# Design review: a minibinder against a bacterial DUF362 domain-containing protein

Target sequence (the DUF362 domain-containing protein, or possibly one domain of it): MDAEGTVDLPVKGGKHFKAVSMGGHIVNYDSMIVLTHFKGHVMGGFGGSMKNIAIGCADGKIGKAQVHGVDDVTKPWDQWPAKERLMENMAESAKAVVDHFAPRIVYINVLRRMSVDCDCAGTSAAEPTIPDIGILASTDILAIDQASVDLVYNQTHNHDLVERIETRHGLRQLSYMRELGMGSENYELVDIG

Starting binder sequence (63 residues): MDIDDDDDYVEIYLEFKLKGEELKAYVVFAKEEFRFFGFTKILFVVDDDFDSHEFEIKLRKKK

Predicted complex (target, then binder):
């Protein structure tokens, strides 16, 4: 039973969706803080702030089916869209959320314990090989995910995480967010301690 | 994280504590304007592999 129901949020400028179905509780709030454990992701390559809200805010039936590009989320996962189409679907879901809350939304990415597999794998995930980097905060969803990826690509012992990102075409998350006008890939990184 | 802004708006103060570790904190500026206005009725979207005991976020109004 859906005690709070669902709500459709429009996707302005989307190529795949006119709207994405979200959990209905979302309309009870005026602002959002997104707290993300930045790490590898089996389907997305990496999971940052965009992936967190794209999937986390989508309702469990219709919205998640939209993001994953299937008519039924119970289908075998090897029948799901992958790579660029998945990244684009996620970005359109995230855009609906960002546009709904702007300018009252802030993103925090925690670049600690960044294993290559964050999906449901829990205690079975391989130990991270990349050293901890730090915590990032921003009001620009593209900038923070771009900065996170850049820090990973410039860190030592990053080979397995970079390979995961590239084999899943995860960088499409960033390029499509730019195409949708969701933020800037140009940023200034300021160490505040 | 402590972010100071101009006089005409509420300062939102974010503080992170992780058990057993010190981590560097960064702010990523993509635009000239970096302000937190009117945060009420806040929805937190938190990755499910965070333990709620591992860090603390504080929000406070300057005035």
């Amino acid at each position: 039973m859906d005690a709070e129901g669902t709500v459709d949020l429009p996707v302005k400028g989307g190529k795949h969706f006119k709207a994405v179905s979200m959990g209905g509780h979302i309309v009870n709030y005026d602002s959002m803080i997104v707290l993300t454990h930045f790490k590898g992701h089996v389907m997305g390559g990496f999971g940052g702030s965009m992936k967190n809200i794209a999937i986390g805010c989508a309702d469990g039936k219709i919205g998640k089916a939209q993001v994953h590009g299937v008519d039924d989320v119970t289908k075998p996962w090897d029948q799901w869209p992958a790579k660029e189409r998945l990244m684009e679907n996620m970005a359109e879901s995230a855009k609906a959320v960002v546009d709904h809350f702007a300018p009252r939304i802030v993103y925090i990415n925690v670049l600690r314990r960044m294993s290559v597999d964050c999906d449901c794998a829990g205690t079975s995930a391989a130990e991270p090989t990349i050293p901890d980097i730090g915590i990032l905060a921003s009001t620009d969803i593209l900038a923070i995910d771009q900065a996170s990826v850049d820090l990973v690509y410039n860190q030592t012992h990053n080979h397995d995480l970079v390979e995961r990102i590239e084999t899943r075409h995860g960088l499409r998350q960033l390029s499509y967010m730019r195409e949708l006008g969701m933020g800037s890939e140009n940023y200034e990184l300021v160490d505040i301690g | 994280m402590d972010i100071d802004d101009d006089d005409d708006y509420v300062e939102i103060y974010l503080e992170f504590k992780l058990k057993g570790e010190e981590l560097k904190a960064y702010v990523v500026f993509a635009k000239e304007e970096f302000r937190f206005f009117g945060f009420t009725k806040i929805l937190f979207v938190v990755d499910d592999d965070f333990d709620s005991h591992e860090f603390e976020i504080k929000l406070r109004k300057k005035k």

## The site

The site centred on the target's strands, at S31 to H37, I105 to V110 and I135 to S138, where I33, L35, V106, I108 and V110 offered nonpolar surface. Helical residues including H25, I26 and K51 to I53 adjoined it, and loops supplied the charged D30, K39, R104, R112 and R113.

All structures here were predicted, and every verdict on binding was computed from those models, with nothing measured. Each mutant was built on the running best and compared with it, beginning with the starting design, which could not be placed on the target with confidence.

## The binder's sheet, helix and connecting loops

With I42P/F50I, the modelled interface improved. The binder now took a defined position, with P42 against target I33 and I50 against target L35 and H37. These residues sat in the loops at either end of binder strand 3. Proline restricts the backbone, and isoleucine offers a smaller nonpolar side chain than phenylalanine, so either might have helped seat the strand. Their effects were not separated, and both were carried forward.

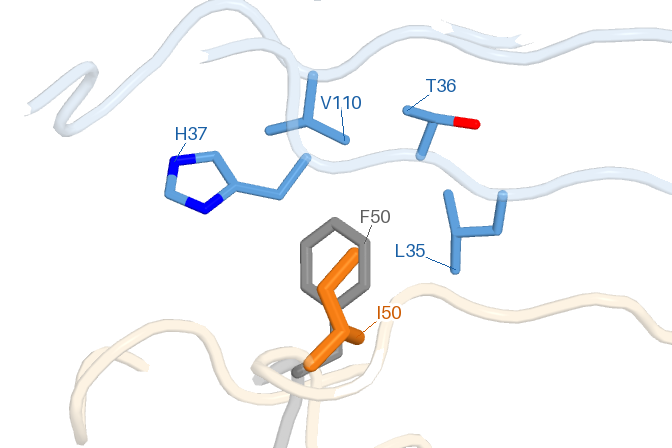
F50I beside target L35, T36, H37 and V110, with the old side chain in gray, the new one in orange and target residues in blue. Dashes in these pictures mark polar contacts in a single prediction; some don't hold up in repeat predictions, and the text doesn't count them.

The mutant F29H/F37Q/F55L performed about as well as the running best in silico. Its pose shifted, however. In binder strand 2, F29 had rested on target V106, A137, S138 and T139, whereas H29 lay against target V190 and made a backbone hydrogen bond with E188. Binder Q37 grazed target R104, where F37 had held no steady contact, and position 55 moved from target L35 to V110 and I135. Binder L23, K24 and A25 gained contacts while L14, F16 and L18 lost some. The gains and losses apparently balanced, and the edits were not kept.

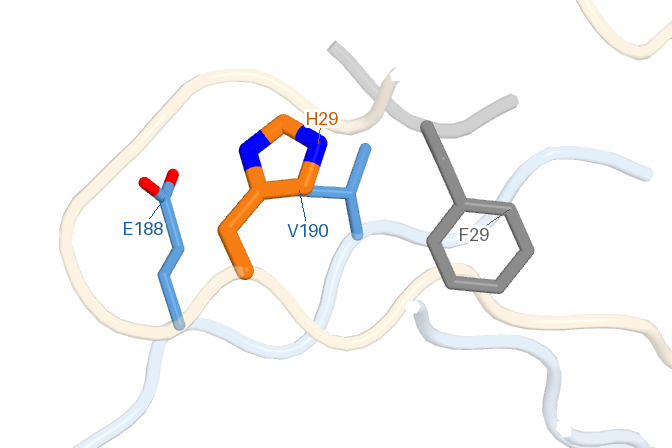
F29H with target E188 and V190, the earlier binder superimposed on the new pose.

Predicted binding was weaker for L18F/G38A/L43K, and no reliable pose remained. In the running best, L43 of binder strand 3 had nestled among target H25, I26, Y29 and M32, its backbone hydrogen-bonded to S31 and I33. Binder L18 had lain against target H37, R112 and R113, and helical G38 had skimmed target D30, S31 and R104. Burying a lysine charge in place of L43 was a plausible cause, although added bulk at either other position could also have contributed. All three edits were dropped.

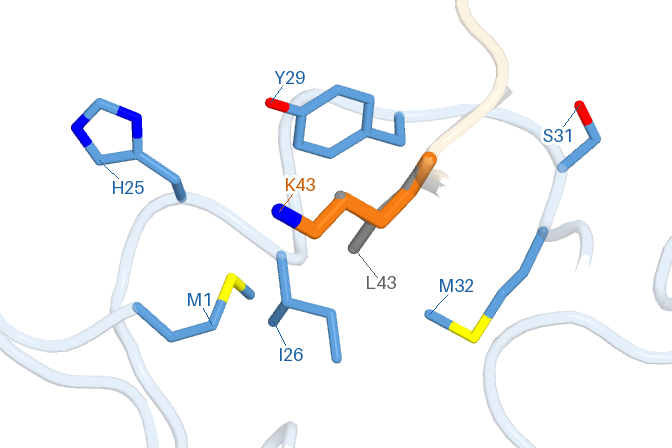
L43K among target residues including H25, I26, Y29 and M32.

E33A/D47E underperformed in silico and was set aside. Binder E33, on the helix, had only brushed target T139. Binder D47, just past strand 3, had done much more: it hydrogen-bonded to the backbone of target L35 and H37, lay against T36 and H37, and formed a salt bridge with K39. The mutant had no dependable pose. Glutamate keeps the charge but adds a methylene, which may have spoiled that close polar fit, though a role for E33A could not be excluded.

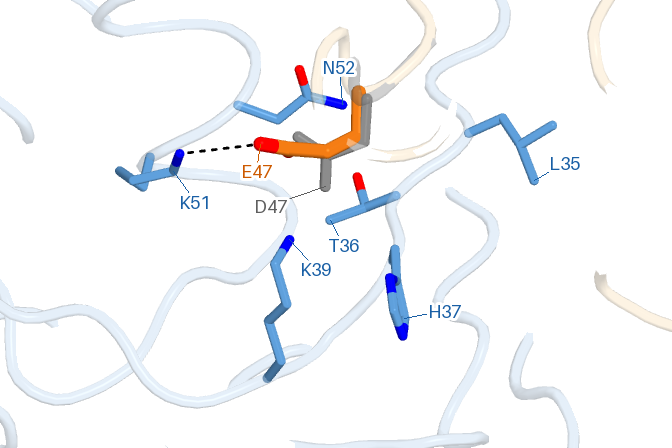
D47E with target L35, T36, H37, K39, K51 and N52.

The modelled interface deteriorated with Y26L/V27W/F44V, and the binder could no longer be placed confidently. On binder strand 2, Y26 had made marginal contact with target I192, and V27 had sat against target A137. On strand 3, F44 had covered target I33. Tryptophan may have been too large for the space beside A137, or valine too short to cover I33, but no single edit could be blamed. The running best stayed as it was.

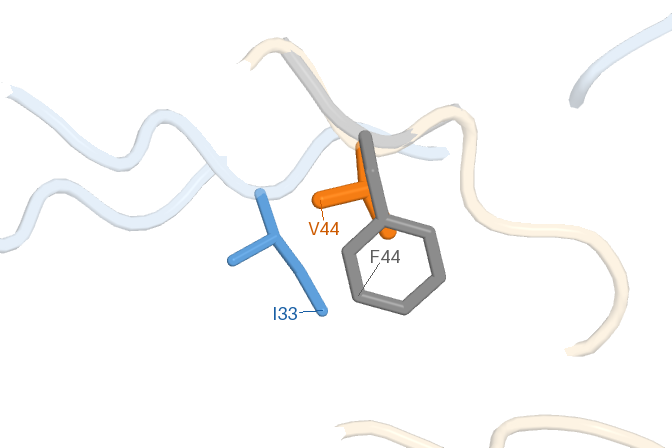
F44V next to target I33.

K19G, a single edit in the loop after binder strand 1, gave stronger predicted binding. The lysine had lightly touched target H37 and R113, and the glycine kept only a glancing contact with R113. Removing a positive charge near an arginine may have helped, as may glycine's freedom to adopt turn conformations. The contacts alone did not explain the gain, particularly as binder D47 lost its salt bridge with target K39. K19G joined the running best.

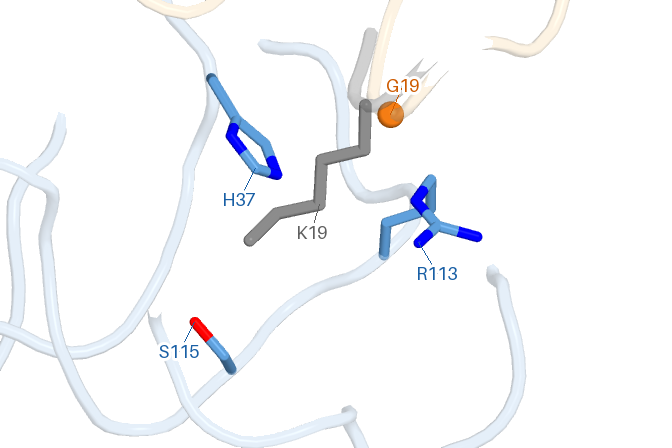
K19G near target H37, R113 and S115.

## Strand 3, its following loop and the helix

V45D made predicted binding far weaker. In binder strand 3, V45 had formed backbone hydrogen bonds with target I33 and L35, as paired strands do, while its side chain met target M32. With aspartate there was no credible pose. Aspartate is a poor strand former and is costly to remove from water, so it probably undermined both the pairing and the nonpolar packing. Valine was retained.

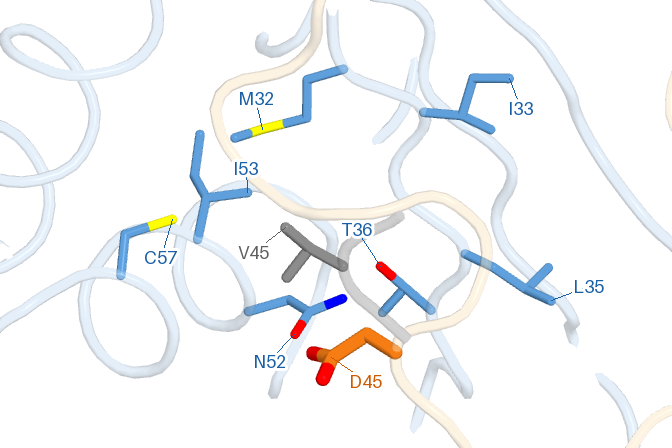
V45D overlaid on the earlier design's pose, with target residues including M32, I33, L35, I53 and C57.

E32L left the modelled interface essentially unchanged. Neither glutamate nor leucine at this position on the binder's helix made a lasting contact with the target. Extra hydrophobic surface presumably offered little without a partner to cover it, and the edit was not adopted.

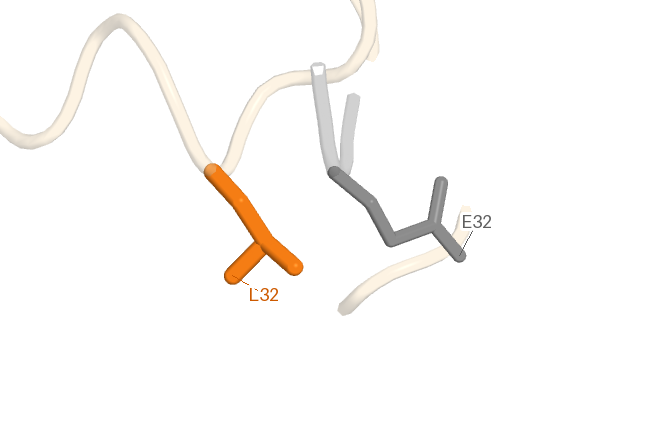
E32L on the binder, with no target residue near enough to be drawn.

The D47H mutant underperformed by a wide margin in silico. Binder D47 had still been hydrogen-bonded to the backbone of target L35 and H37 and had leaned on T36, whereas histidine left the binder without a settled position. The salt bridge to target K39 was already absent from the running best, so its loss could not be the reason. Together with the earlier mutant containing D47E, this suggested a need for a short hydrogen-bond acceptor close to the target's backbone. D47 stayed.

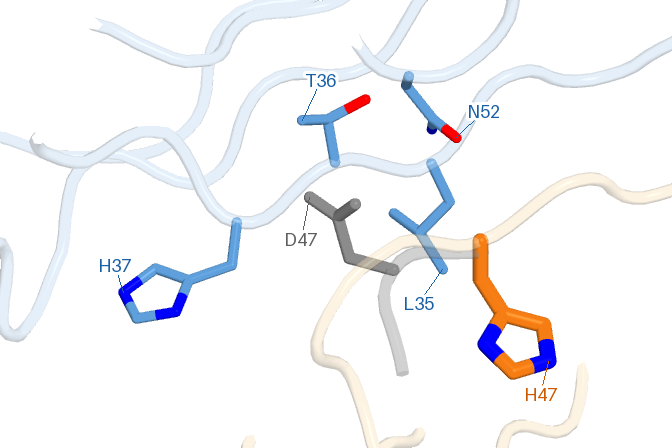
D47H alongside target L35, T36, H37 and N52.

With I50N, the modelled interface deteriorated sharply. Binder I50 had spread over target L35, T36 and H37, and the similarly sized but polar asparagine yielded no trustworthy pose. The likely cost was the loss of nonpolar cover over L35. Hydrophobicity here had not been sufficient in the starting design, which carried F50, so shape or the accompanying I42P probably mattered too. Isoleucine was kept.

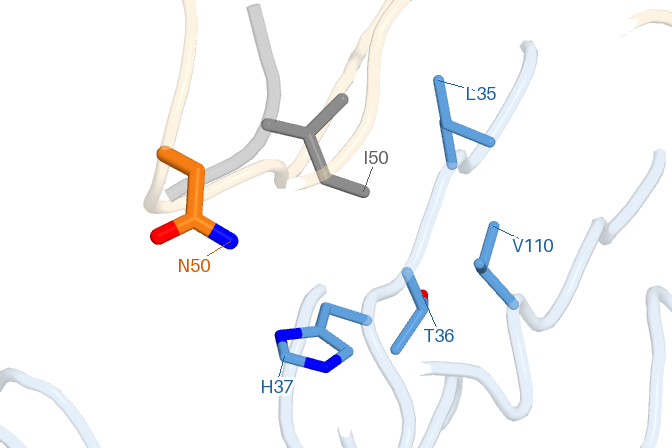
I50N overlaid on the earlier design's pose, with target L35, T36, H37 and V110.

## The flanks near target R112, T139 and D30

L23I/E33T/F55Y outperformed the running best in silico and replaced it. On binder strand 2, I23 lay against target R112, as leucine had. On the helix, T33 made fuller contact with target T139 than glutamate had, while neither F55 nor Y55 in strand 4 steadily touched the target at this stage. Some packing disappeared: binder F16 left target I135, F39 left target S31, and K41 left target Y29. The closer fit at T139 or isoleucine's preference for strands might have outweighed those losses, but the gain could be assigned only to the edits as a group.

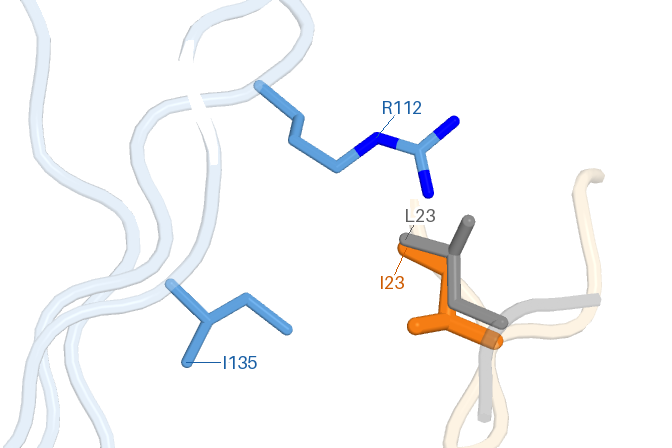
L23I beside target R112 and I135.

Predicted binding became much weaker with F16L/G19V/T40N, which gave no reliable pose and was discarded. F16 in binder strand 1 had rested on target V110, while the binder's loop residues G19 and T40 had only grazed target R113 and D30, respectively. Losing the aromatic ring may have loosened the packing. Valine might also have strained a turn that suited glycine, consistent with K19G, and the contribution of T40N was unknown.

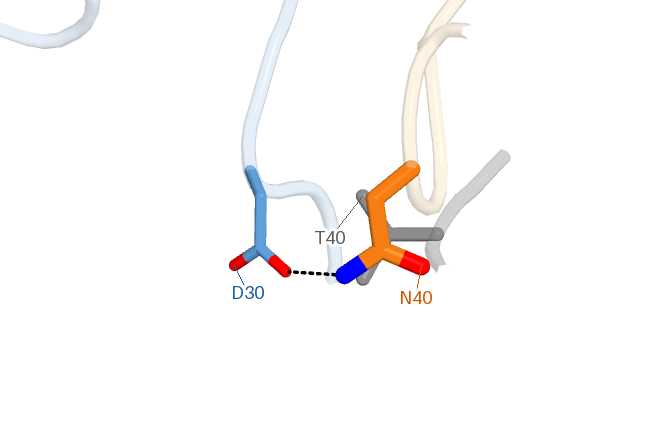
T40N next to target D30.

## Around target L35, H37 and K39

H53V improved the modelled interface. In the binder loop leading to strand 4, histidine had scarcely reached target L35, whereas valine settled against it. A compact nonpolar side chain probably suited that leucine better than the polar imidazole did, extending the cover already provided by binder I50. The edit was carried forward.

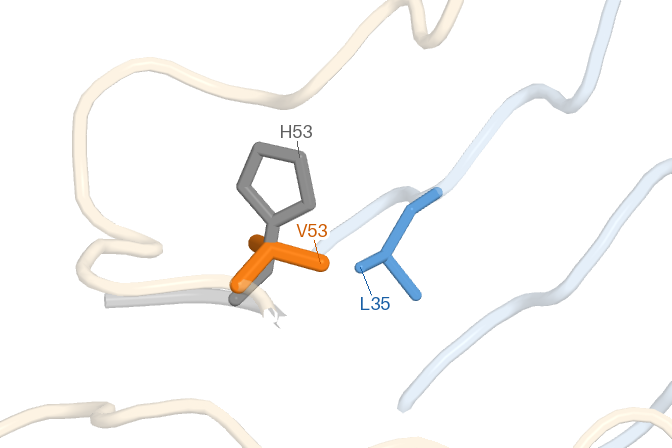
H53V beside target L35.

For D49K, predicted binding was far weaker. The binder's loop residue D49 had contacted and hydrogen-bonded to target H37 and formed a salt bridge with target K39. The mutant still had a pose, with K49 against target H37 and D119, but both polar interactions were gone. Binder L18 gained contact with target R112, and binder D47 traded packing against target N52 for H37. These changes apparently could not offset a reversed charge next to K39, and aspartate was retained.

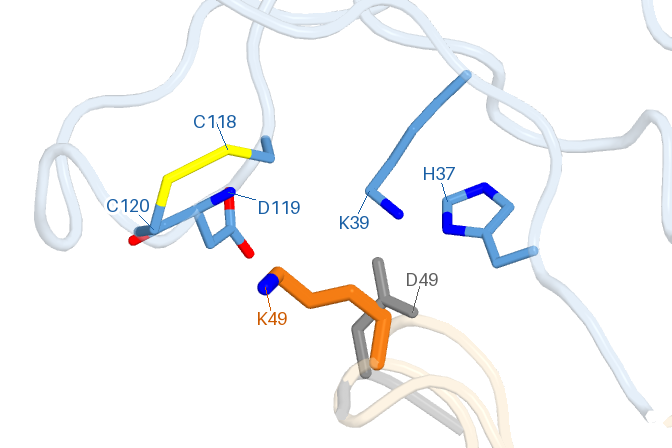
D49K with target H37, K39, C118, D119 and C120.

L18K underperformed heavily in silico. In binder strand 1, L18 had lain against target H37 and R113, and with lysine the binder could not be positioned with confidence. Leucine can cover a histidine ring and the aliphatic part of an arginine without adding charge, whereas lysine probably brought repulsion to this basic patch. The earlier mutant containing L18F had also lost ground, though its other edits prevented a conclusion about size. L18 was kept.

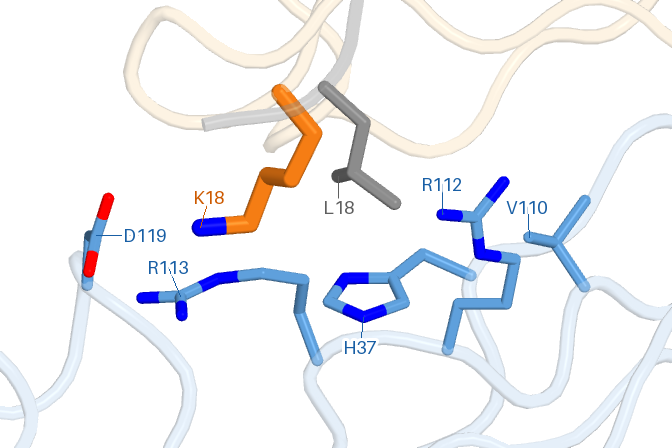
L18K among target H37, V110, R112, R113 and D119.

## The whole interface

The best design overall was the one produced by H53V, which carried K19G/L23I/E33T/I42P/F50I/H53V/F55Y relative to the start. It far outperformed the starting design in silico, and its interface was predicted with confidence.

Final binder sequence: MDIDDDDDYVEIYLEFKLGGEEIKAYVVFAKETFRFFGFTKPLFVVDDDIDSVEYEIKLRKKK

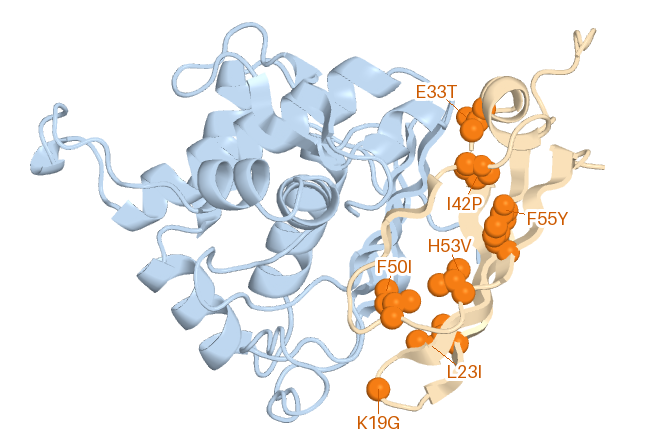
The final complex, with the target in pale blue, the binder in pale orange and side chains that differ from the start as orange spheres.

The predictions favored a binder that paired its strand 3 with target S31 to L35, through the backbones of L43, V45 and D47. Nonpolar side chains accompanied that pairing: binder L43 against target I26, Y29 and M32, V45 against target M32, I53 and C57, P42 and F44 over target I33, and V46, I50 and V53 around target L35. Single edits supported aliphatic residues at 45, 50 and 53. Binder L14, F16, V27, F29 and, in the final model, F37 spread the packing across the target's strands, although their individual importance was not tested.

At the polar edge, the models preferred aspartate at binder 47, which reached the backbone of target H37 and finally paired with K51, and at binder 49, facing target H37 and K39. Near target R113 they preferred leucine at binder 18 and glycine at 19, and binder E21 formed a salt bridge with target R112. The changes to avoid, on these predictions, were lysine beside the target's basic residues, charged or polar replacements at binder 45 and 50, and larger side chains in place of binder D47.